Client: How does a small protein grip a surface where exposed tryptophans and a tyrosine sit among many lysines and arginines? Greasy rings want nonpolar cover, while the positive charges want acidic partners, and both needs fall within a few residues of each other. The target is an MmcQ/YjbR family DNA-binding protein from Maritalea, and the binder is a 64-residue minibinder.

Target sequence: MLSREEFEAYCFALPHTTHVVQWGNASVFKIGGKIFAIYSRWDTEDKDIISFKASDDSFRILPEQTGIAPAKYLARAKWVQVNEDAGWSAEDFHAYIENAYKIVFAKLPKKVKDTL

Starting design: EKLTEEDTKSPEFQDNLLDFIRHHLKYAKKQGEFGKKSIAELIEEGRREFYQMMRDVFDPSFLQ

The predicted pose of the binder on its target:
Amino acid sequence: MLSREEFEAYCFALPHTTHVVQWGNASVFKIGGKIFAIYSRWDTEDKDIISFKASDDSFRILPEQTGIAPAKYLARAKWVQVNEDAGWSAEDFHAYIENAYKIVFAKLPKKVKDTL
Amino acid sequence: EKLTEEDTKSPEFQDNLLDFIRHHLKYAKKQGEFGKKSIAELIEEGRREFYQMMRDVFDPSFLQ
Repeated sequence: MLSREEFEAYCFALPHTTHVVQWGNASVFKIGGKIFAIYSRWDTEDKDIISFKASDDSFRILPEQTGIAPAKYLARAKWVQVNEDAGWSAEDFHAYIENAYKIVFAKLPKKVKDTL
Repeated sequence: EKLTEEDTKSPEFQDNLLDFIRHHLKYAKKQGEFGKKSIAELIEEGRREFYQMMRDVFDPSFLQ
């Protein structure tokens, strides 16, 4: 499981990202005004979760793994959440967070992309 | 993903909204905000924050 600090360091290194803390102390990262990844404790007070935008295929497959579920509040948008029980490496988190960033970036309006 | 005004009437959306408001109240209590704001104010704050999350995730033409 990434720590909050490791999560934030990785997301800050992605180009043009912005960061806010909101929604009950969640660490929220955006690109072009849209969120792509969140570190929070929304679902359980005992466990940290990392939530991110998934591809259609990842949204269907990933929740079959222990520790992975459709994201709280965001399942309709095909987000997943991952906790420590998934046993993911830092590289696994980085790959899926980077993919979330790319998915969200690709869907930004052209005028927004042009300002980045 | 698109979010329509009709989607906001679904049981799933309403359950998420209520759960988010409960979470907001629990956090506000921990932060000592009960007594600085009325419960009605905290409920409306939680509602506005949930809709902000929806705007930040979806492309809803009916939200600003």

Consultant: Everything discussed here, structures and outcomes alike, is a computational prediction; no assay stands behind it. In the starting model, binder helices 2 and 3 cover target residues Trp23, Trp42, Tyr73 and Leu74, while acidic binder residues face target lysines and Arg76. That design is the first incumbent.

Client: Trial 1 pairs Val57 to Ile with Asp59 to Asn. Val57, on helix 3, touches target Ile35, Leu74 and Trp79; Asp59, in the closing loop, only grazes target Lys34. What happens?

Consultant: Predicted affinity holds level, so the incumbent stays. Ile57 keeps all three contacts, as expected from a similar nonpolar side chain, and Asn59 still only grazes Lys34. The model also loses Asp56's salt bridge to target Lys30 and two nearby backbone hydrogen bonds, a loss the level result leaves unexplained.

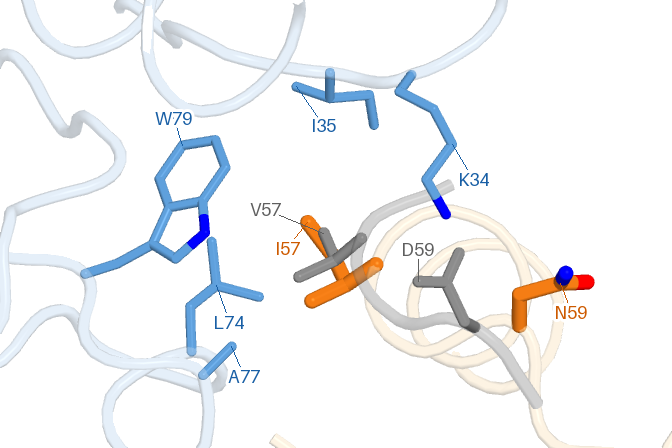
Val57 to Ile and Asp59 to Asn, old side chains gray and new ones orange, with target Lys34, Ile35, Leu74, Ala77 and Trp79 in blue. Throughout, dashed lines are the polar contacts of just the one model drawn; the discussion ignores those that don't recur across predictions.

Client: Trial 2 has Glu49 to Asp and Phe50 to Leu, both on helix 3. Glu49 lies against target Trp23 and its backbone hydrogen-bonds there; Phe50 covers target Tyr73.

Consultant: No predicted gain or loss, and the incumbent is kept. Asp49 still meets Trp23 but without the backbone hydrogen bond, Leu50 hardly reaches Tyr73, and Met53 loses its contact with that tyrosine. Perhaps keeping an acid at 49 and a nonpolar residue at 50 preserves enough of the original character.

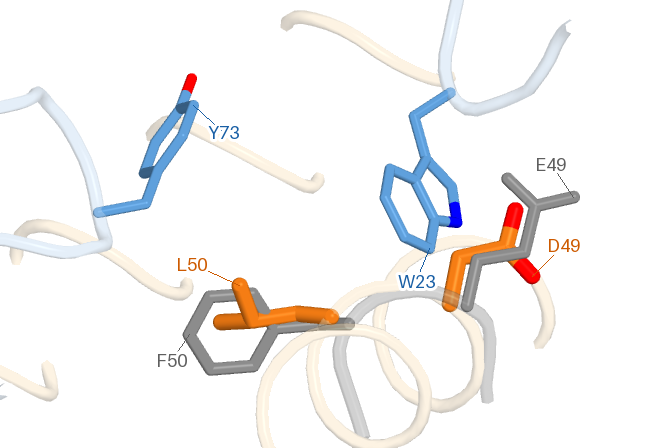
Glu49 to Asp and Phe50 to Leu, beside target Trp23 and Tyr73.

Client: Trial 3 is a single mutation, His23 to Phe on helix 2. The histidine touches target Trp42.

Consultant: This one outperforms the incumbent in silico, by a plain margin, and replaces it. Phe23 reaches target Trp23 and Gly24 as well as Trp42. A likely reason is that a nonpolar ring suits this tryptophan-rich patch better than the more polar histidine.

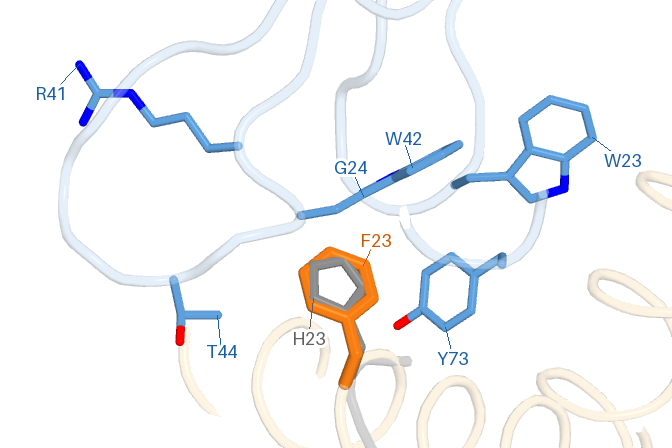
His23 to Phe, with target Trp23, Gly24, Arg41, Trp42, Thr44 and Tyr73.

Client: Starting from that Phe23 design, trial 4 makes Glu49 to Ile. The glutamate again has its contact and backbone hydrogen bond at target Trp23.

Consultant: The mutation is computed to be strongly unfavorable, so Glu49 remains. Ile49 still touches Trp23, but the backbone hydrogen bond goes, as does Met53's contact with Tyr73. Asp49 lost those same two contacts without penalty, so they don't explain the drop; losing the negative charge near a lysine-rich surface may.

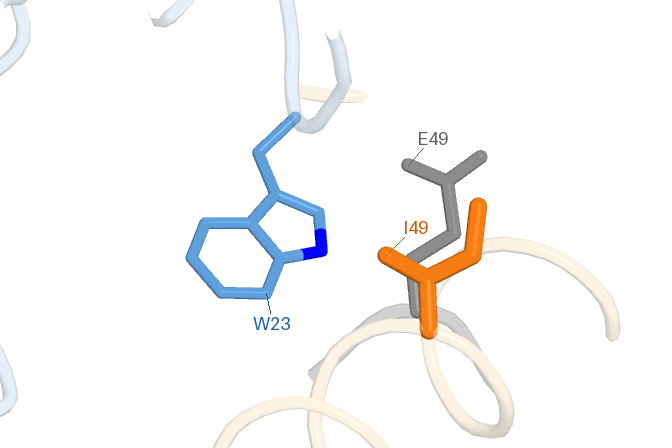
Glu49 to Ile, with target Trp23.

Client: Trial 5 combines Asp7 to Phe on helix 1 with Met53 to Arg on helix 3. Asp7 has a salt bridge with target Arg76; Met53 touches target Trp23, Trp42, Tyr73 and Leu74.

Consultant: Predicted affinity falls, and the incumbent stands. Phe7 touches Arg76 without a salt bridge. Arg53 keeps the two tryptophans but loses Tyr73 and Leu74, although neighboring Met54 picks up Leu74. Backbone hydrogen bonds from Lys2 and Glu49 vanish too. Both mutations trade away suitable chemistry, and the pair can't say which costs more.

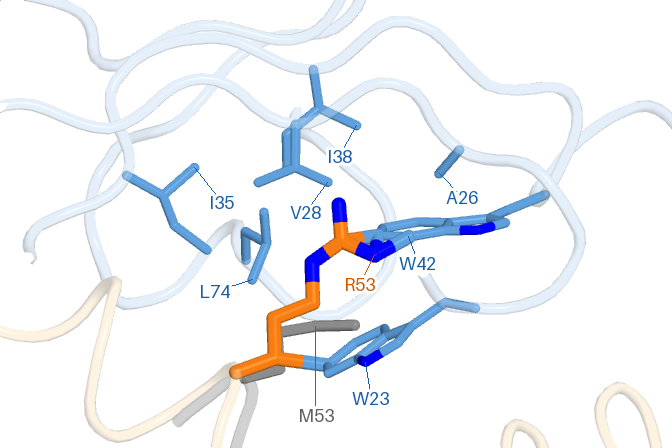
Met53 to Arg, with target Trp23, Ala26, Val28, Ile35, Ile38, Trp42 and Leu74.

Client: Trial 6 brings Asp19 to Asn on helix 2 and Val57 to Phe on helix 3. Asp19 has a salt bridge with target Lys72 and a hydrogen bond to Tyr73; Val57 touches Ile35, Leu74 and Trp79.

Consultant: The pair underperforms in silico and is dropped. Asn19 merely grazes Tyr73. Phe57 actually gains contacts, with target Trp23 and Ile38, yet Asp56's salt bridge to Lys30 and Arg55's backbone hydrogen bond to Lys34 disappear. The larger ring may disturb its neighbors, though Asn19 could share the blame.

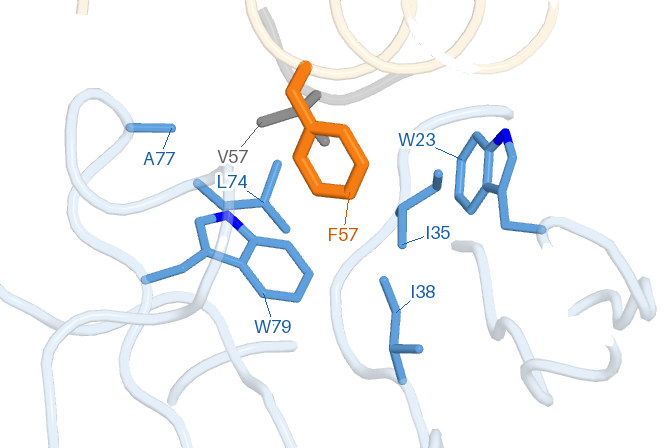
Val57 to Phe, with target Trp23, Ile35, Ile38, Leu74, Ala77 and Trp79.

Client: In trial 7, Asp19 to Asn returns, now with Phe20 to Tyr, also on helix 2. Phe20 lies against target Trp23 and Tyr73; Asp19 has the same polar contacts as before.

Consultant: Predicted affinity is essentially unchanged, and the incumbent carries on. Asn19 again loses the salt bridge and hydrogen bond, while Tyr20 keeps both aromatic contacts. Tyrosine retains phenylalanine's ring, which probably helps it fit in.

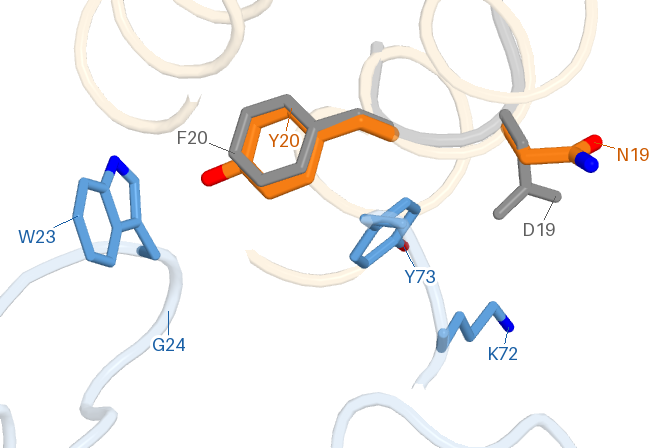
Phe20 to Tyr and Asp19 to Asn, with target Trp23, Gly24, Lys72 and Tyr73.

Client: Trial 8 has Phe23 to Lys and Asp56 to Leu. Phe23 touches target Trp23, Gly24 and Trp42; Asp56, on helix 3, has a salt bridge with Lys30 and both a contact and a backbone hydrogen bond with Ile35.

Consultant: It comes out level with the incumbent, which is retained. Lys23 loses the aromatic contacts and sits near target Lys72, a like charge. Leu56 gives up the salt bridge but gains Trp23 and keeps Ile35, and Gln52 now hydrogen-bonds to target Gln22. Gains and losses may cancel, but neither mutation is isolated.

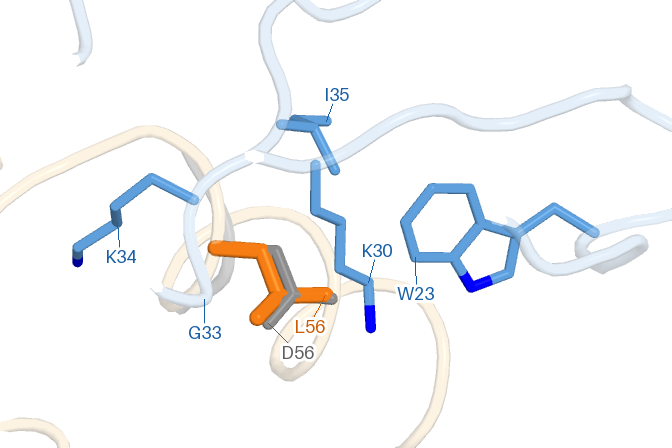
Asp56 to Leu, with target Trp23, Lys30, Gly33, Lys34 and Ile35.

Client: Trial 9 joins Phe20 to His with Phe50 to Leu. Phe20 touches target Trp23 and Tyr73, and Phe50 touches Tyr73.

Consultant: A predicted loss, so both phenylalanines stay. His20 keeps its two contacts and adds a hydrogen bond to Tyr73; Leu50 still touches Tyr73. Asp19, however, loses its contact and hydrogen bond there. Histidine's added polarity may suit this patch poorly, but the shared change leaves that open.

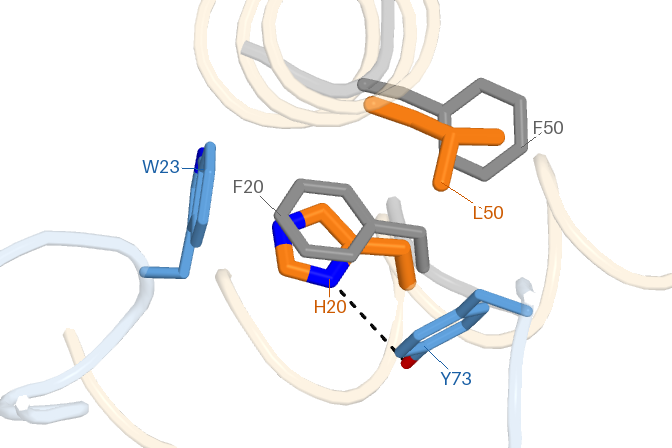
Phe20 to His and Phe50 to Leu, with target Trp23 and Tyr73.

Client: Trial 10 puts in two tryptophans: Val57 to Trp and Phe58 to Trp. Val57 touches Ile35, Leu74 and Trp79; Phe58, in the loop after helix 3, touches target Arg76 and Ala77, with a backbone hydrogen bond to Lys34.

Consultant: Predicted affinity falls a long way, and the incumbent is unchanged. Trp57 swaps Trp79 for Ala77, Trp58 is left with marginal contacts, and Glu1 loses its salt bridge to target Lys53. Glu12 touching Arg76 is the one gain. The likely problem is bulk, with no way to divide the cost between the two.

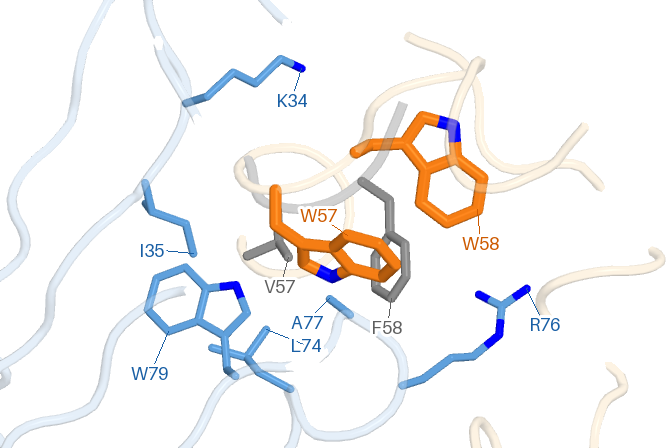
Val57 to Trp and Phe58 to Trp, with target Lys34, Ile35, Leu74, Arg76, Ala77 and Trp79.

Client: Trial 11 changes Asp19 alone, to Val. That removes the partner of target Lys72 and the hydrogen bond to Tyr73.

Consultant: In silico it neither outperforms nor underperforms the incumbent, which stays. Val19 keeps only the contact with Tyr73. That nonpolar contact may make up for the lost polar ones.

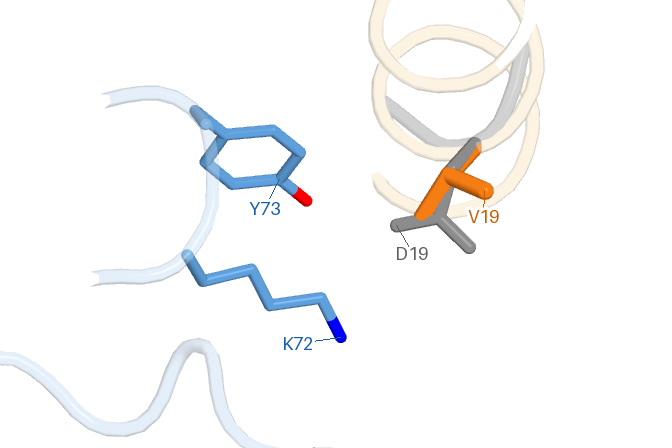
Asp19 to Val, with target Lys72 and Tyr73.

Client: Trial 12 is Glu1 to Asp, in the leading loop. Glu1 has salt bridges with target Lys53 and Lys107 and touches Ala77, but lies near the like-charged Asp56 of the target.

Consultant: No predicted change, so Glu1 is kept. Asp1 holds both salt bridges and the Ala77 contact, and is no longer close to target Asp56. The charge is the same, which fits the level result.

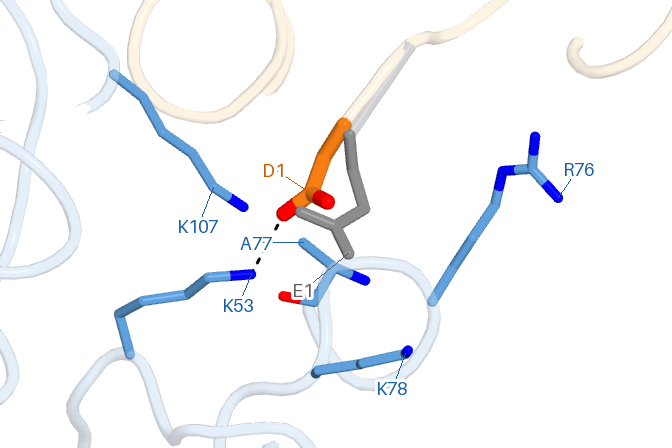
Glu1 to Asp, with target Lys53, Arg76, Ala77, Lys78 and Lys107.

Client: Trial 13 pairs Lys2 to Phe in the leading loop with Arg55 to Gln on helix 3. Each old residue reaches the target through its backbone: Lys2 to Arg76, Arg55 to Lys34.

Consultant: The prediction barely moves, and the incumbent remains. Both backbone hydrogen bonds survive, plausibly because they don't depend on the side chains that changed.

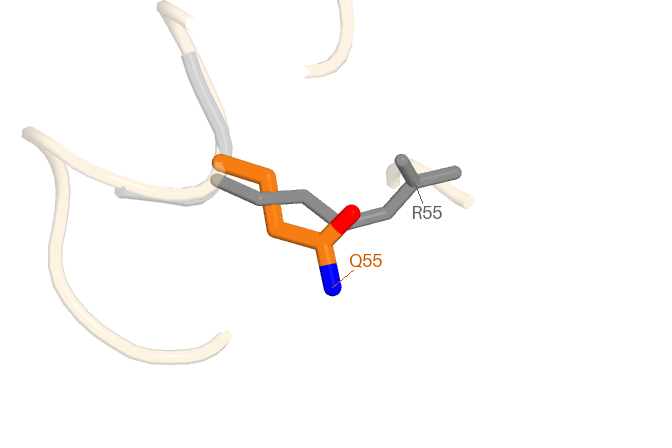
Arg55 to Gln, where no target residue is close enough to be drawn.

Client: Trial 14, on helix 2, is Asn16 to Phe with Phe20 to Ile. Asn16 touches Tyr73; Phe20 touches Trp23 and Tyr73.

Consultant: Together they are computed to be very unfavorable, and neither is carried forward. Phe16 adds Leu74 to its Tyr73 contact, but Ile20 keeps only Trp23. Phe50 also loses Tyr73, and Lys2 its backbone hydrogen bond. Weaker cover of the tyrosine is a plausible cause, with the two mutations inseparable.

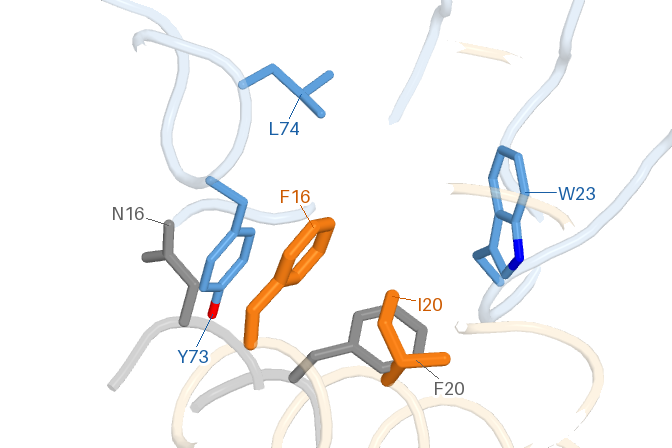
Asn16 to Phe and Phe20 to Ile, with target Trp23, Tyr73 and Leu74.

Client: Trial 15 reverses Phe23 to His and adds Asp56 to Asn. Phe23 has its tryptophan and Gly24 contacts, Asp56 its salt bridge with Lys30 and its links to Ile35.

Consultant: Predicted affinity drops, and the incumbent holds. His23 is back to Trp42 alone. Asn56 keeps the backbone hydrogen bond to Ile35 but, being neutral, has no salt bridge. Gln52 gains a hydrogen bond to Gln22. The return of histidine probably contributes, given trial 3.

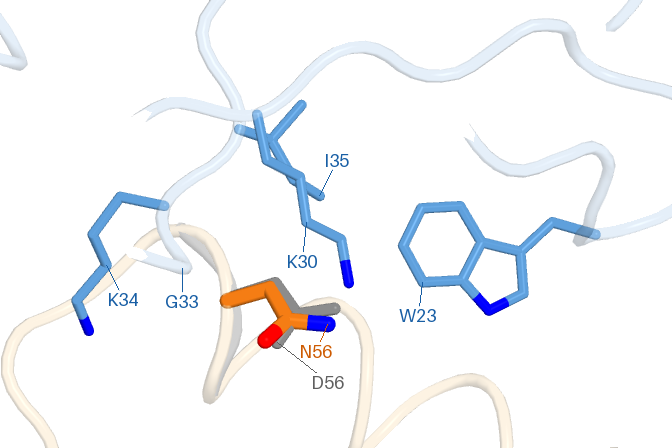
Asp56 to Asn, with target Trp23, Lys30, Gly33, Lys34 and Ile35.

Client: Trial 16 is Phe50 to Glu alone, where the phenylalanine covers target Tyr73.

Consultant: A large predicted loss; Phe50 stays. Glu50 has no lasting contact with the target, and Asn16 loses Tyr73 as well. A charged side chain is likely a poor substitute for a ring against tyrosine.

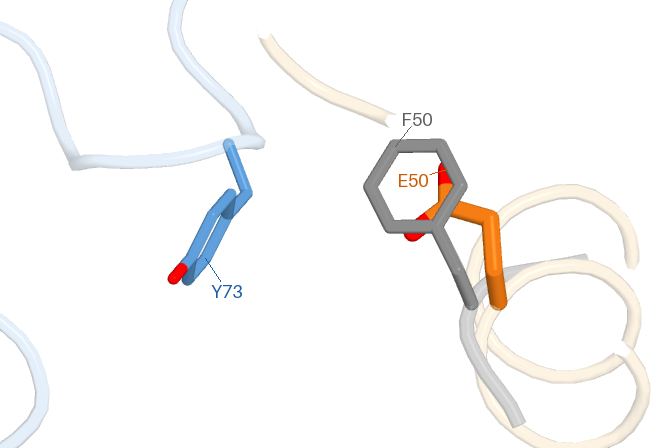
Phe50 to Glu, with target Tyr73.

Client: Trial 17 is Met53 to Gly, again alone. Met53 touches Trp23, Trp42, Tyr73 and Leu74.

Consultant: It falls far short of the incumbent in silico. Gly53 only grazes Trp23 and Ile35. Glu49's side chain gains a hydrogen bond to Trp23's backbone and Met54 touches Trp23, but these don't compensate. Removing the side chain probably leaves the aromatic patch uncovered.

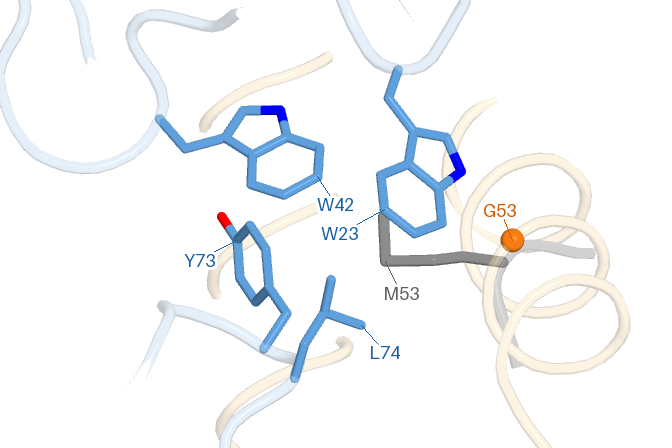
Met53 to Gly, with target Trp23, Trp42, Tyr73 and Leu74.

Client: Trial 18 combines Phe20 to Met and Met53 to Leu. Phe20 touches Trp23 and Tyr73, and Met53 all four of its usual partners.

Consultant: Predicted affinity rises plainly, and this design becomes the incumbent. Met20 and Leu53 keep every contact of the residues they replace. Around them, Lys26 touches target Glu45, Glu49 hydrogen-bonds to Gln22 and Gln52 touches Trp23. These extra contacts may help, but the pair doesn't show which mutation matters more.

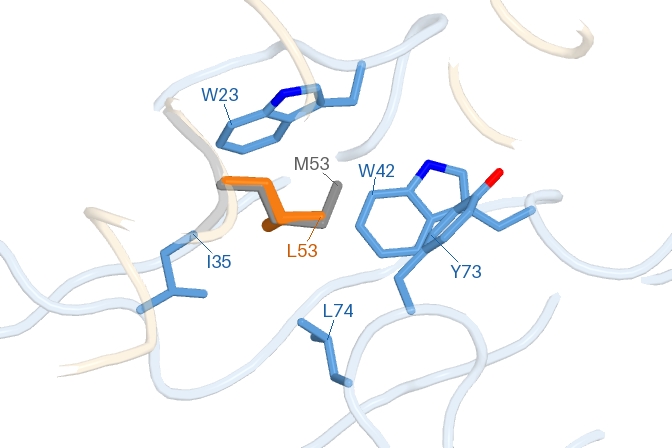
Met53 to Leu, with target Trp23, Ile35, Trp42, Tyr73 and Leu74.

Client: Which design finishes best, and how does it compare with the start?

Consultant: The trial 18 design, carrying His23 to Phe, Phe20 to Met and Met53 to Leu. It is predicted to be far better than the starting design.

Final design: EKLTEEDTKSPEFQDNLLDMIRFHLKYAKKQGEFGKKSIAELIEEGRREFYQLMRDVFDPSFLQ

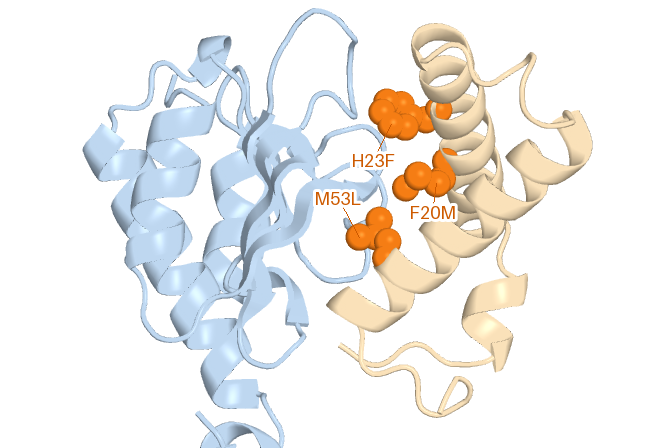
The whole final complex, target pale blue and binder pale orange, with the side chains that differ from the start (Met20, Phe23 and Leu53) as orange spheres.

Client: So what does this target want from a binder?

Consultant: The predictions favor a nonpolar core against target Trp23, Trp42, Tyr73 and Leu74. Position 53 is central: glycine alone is very costly, arginine does poorly in a pair, and leucine belongs to the best design. At 23, phenylalanine beats histidine; lysine breaks even only alongside Leu56. Position 20 accepts methionine, and tyrosine in a neutral pair, while histidine and isoleucine appear only in losing pairs. Position 50 needs a nonpolar side chain and does badly with glutamate; leucine gives mixed results in pairs.

Position 57 favors modest size: isoleucine is tolerated, while phenylalanine and tryptophan occur in losing pairs. At 49, an acid is the safe choice, since isoleucine is heavily penalized.

Not every polar contact carries equal weight. An acid at position 1 serves Lys53 and Lys107, whether glutamate or aspartate. Yet Asp19 can become valine without predicted cost, despite losing its salt bridge. Asp7 and Asp56 are never tested alone, so keeping them is prudent rather than proven. The predictions advise against opening a gap at 53, putting charge at 50, or crowding 57, and a longer list of contacts doesn't guarantee a better prediction.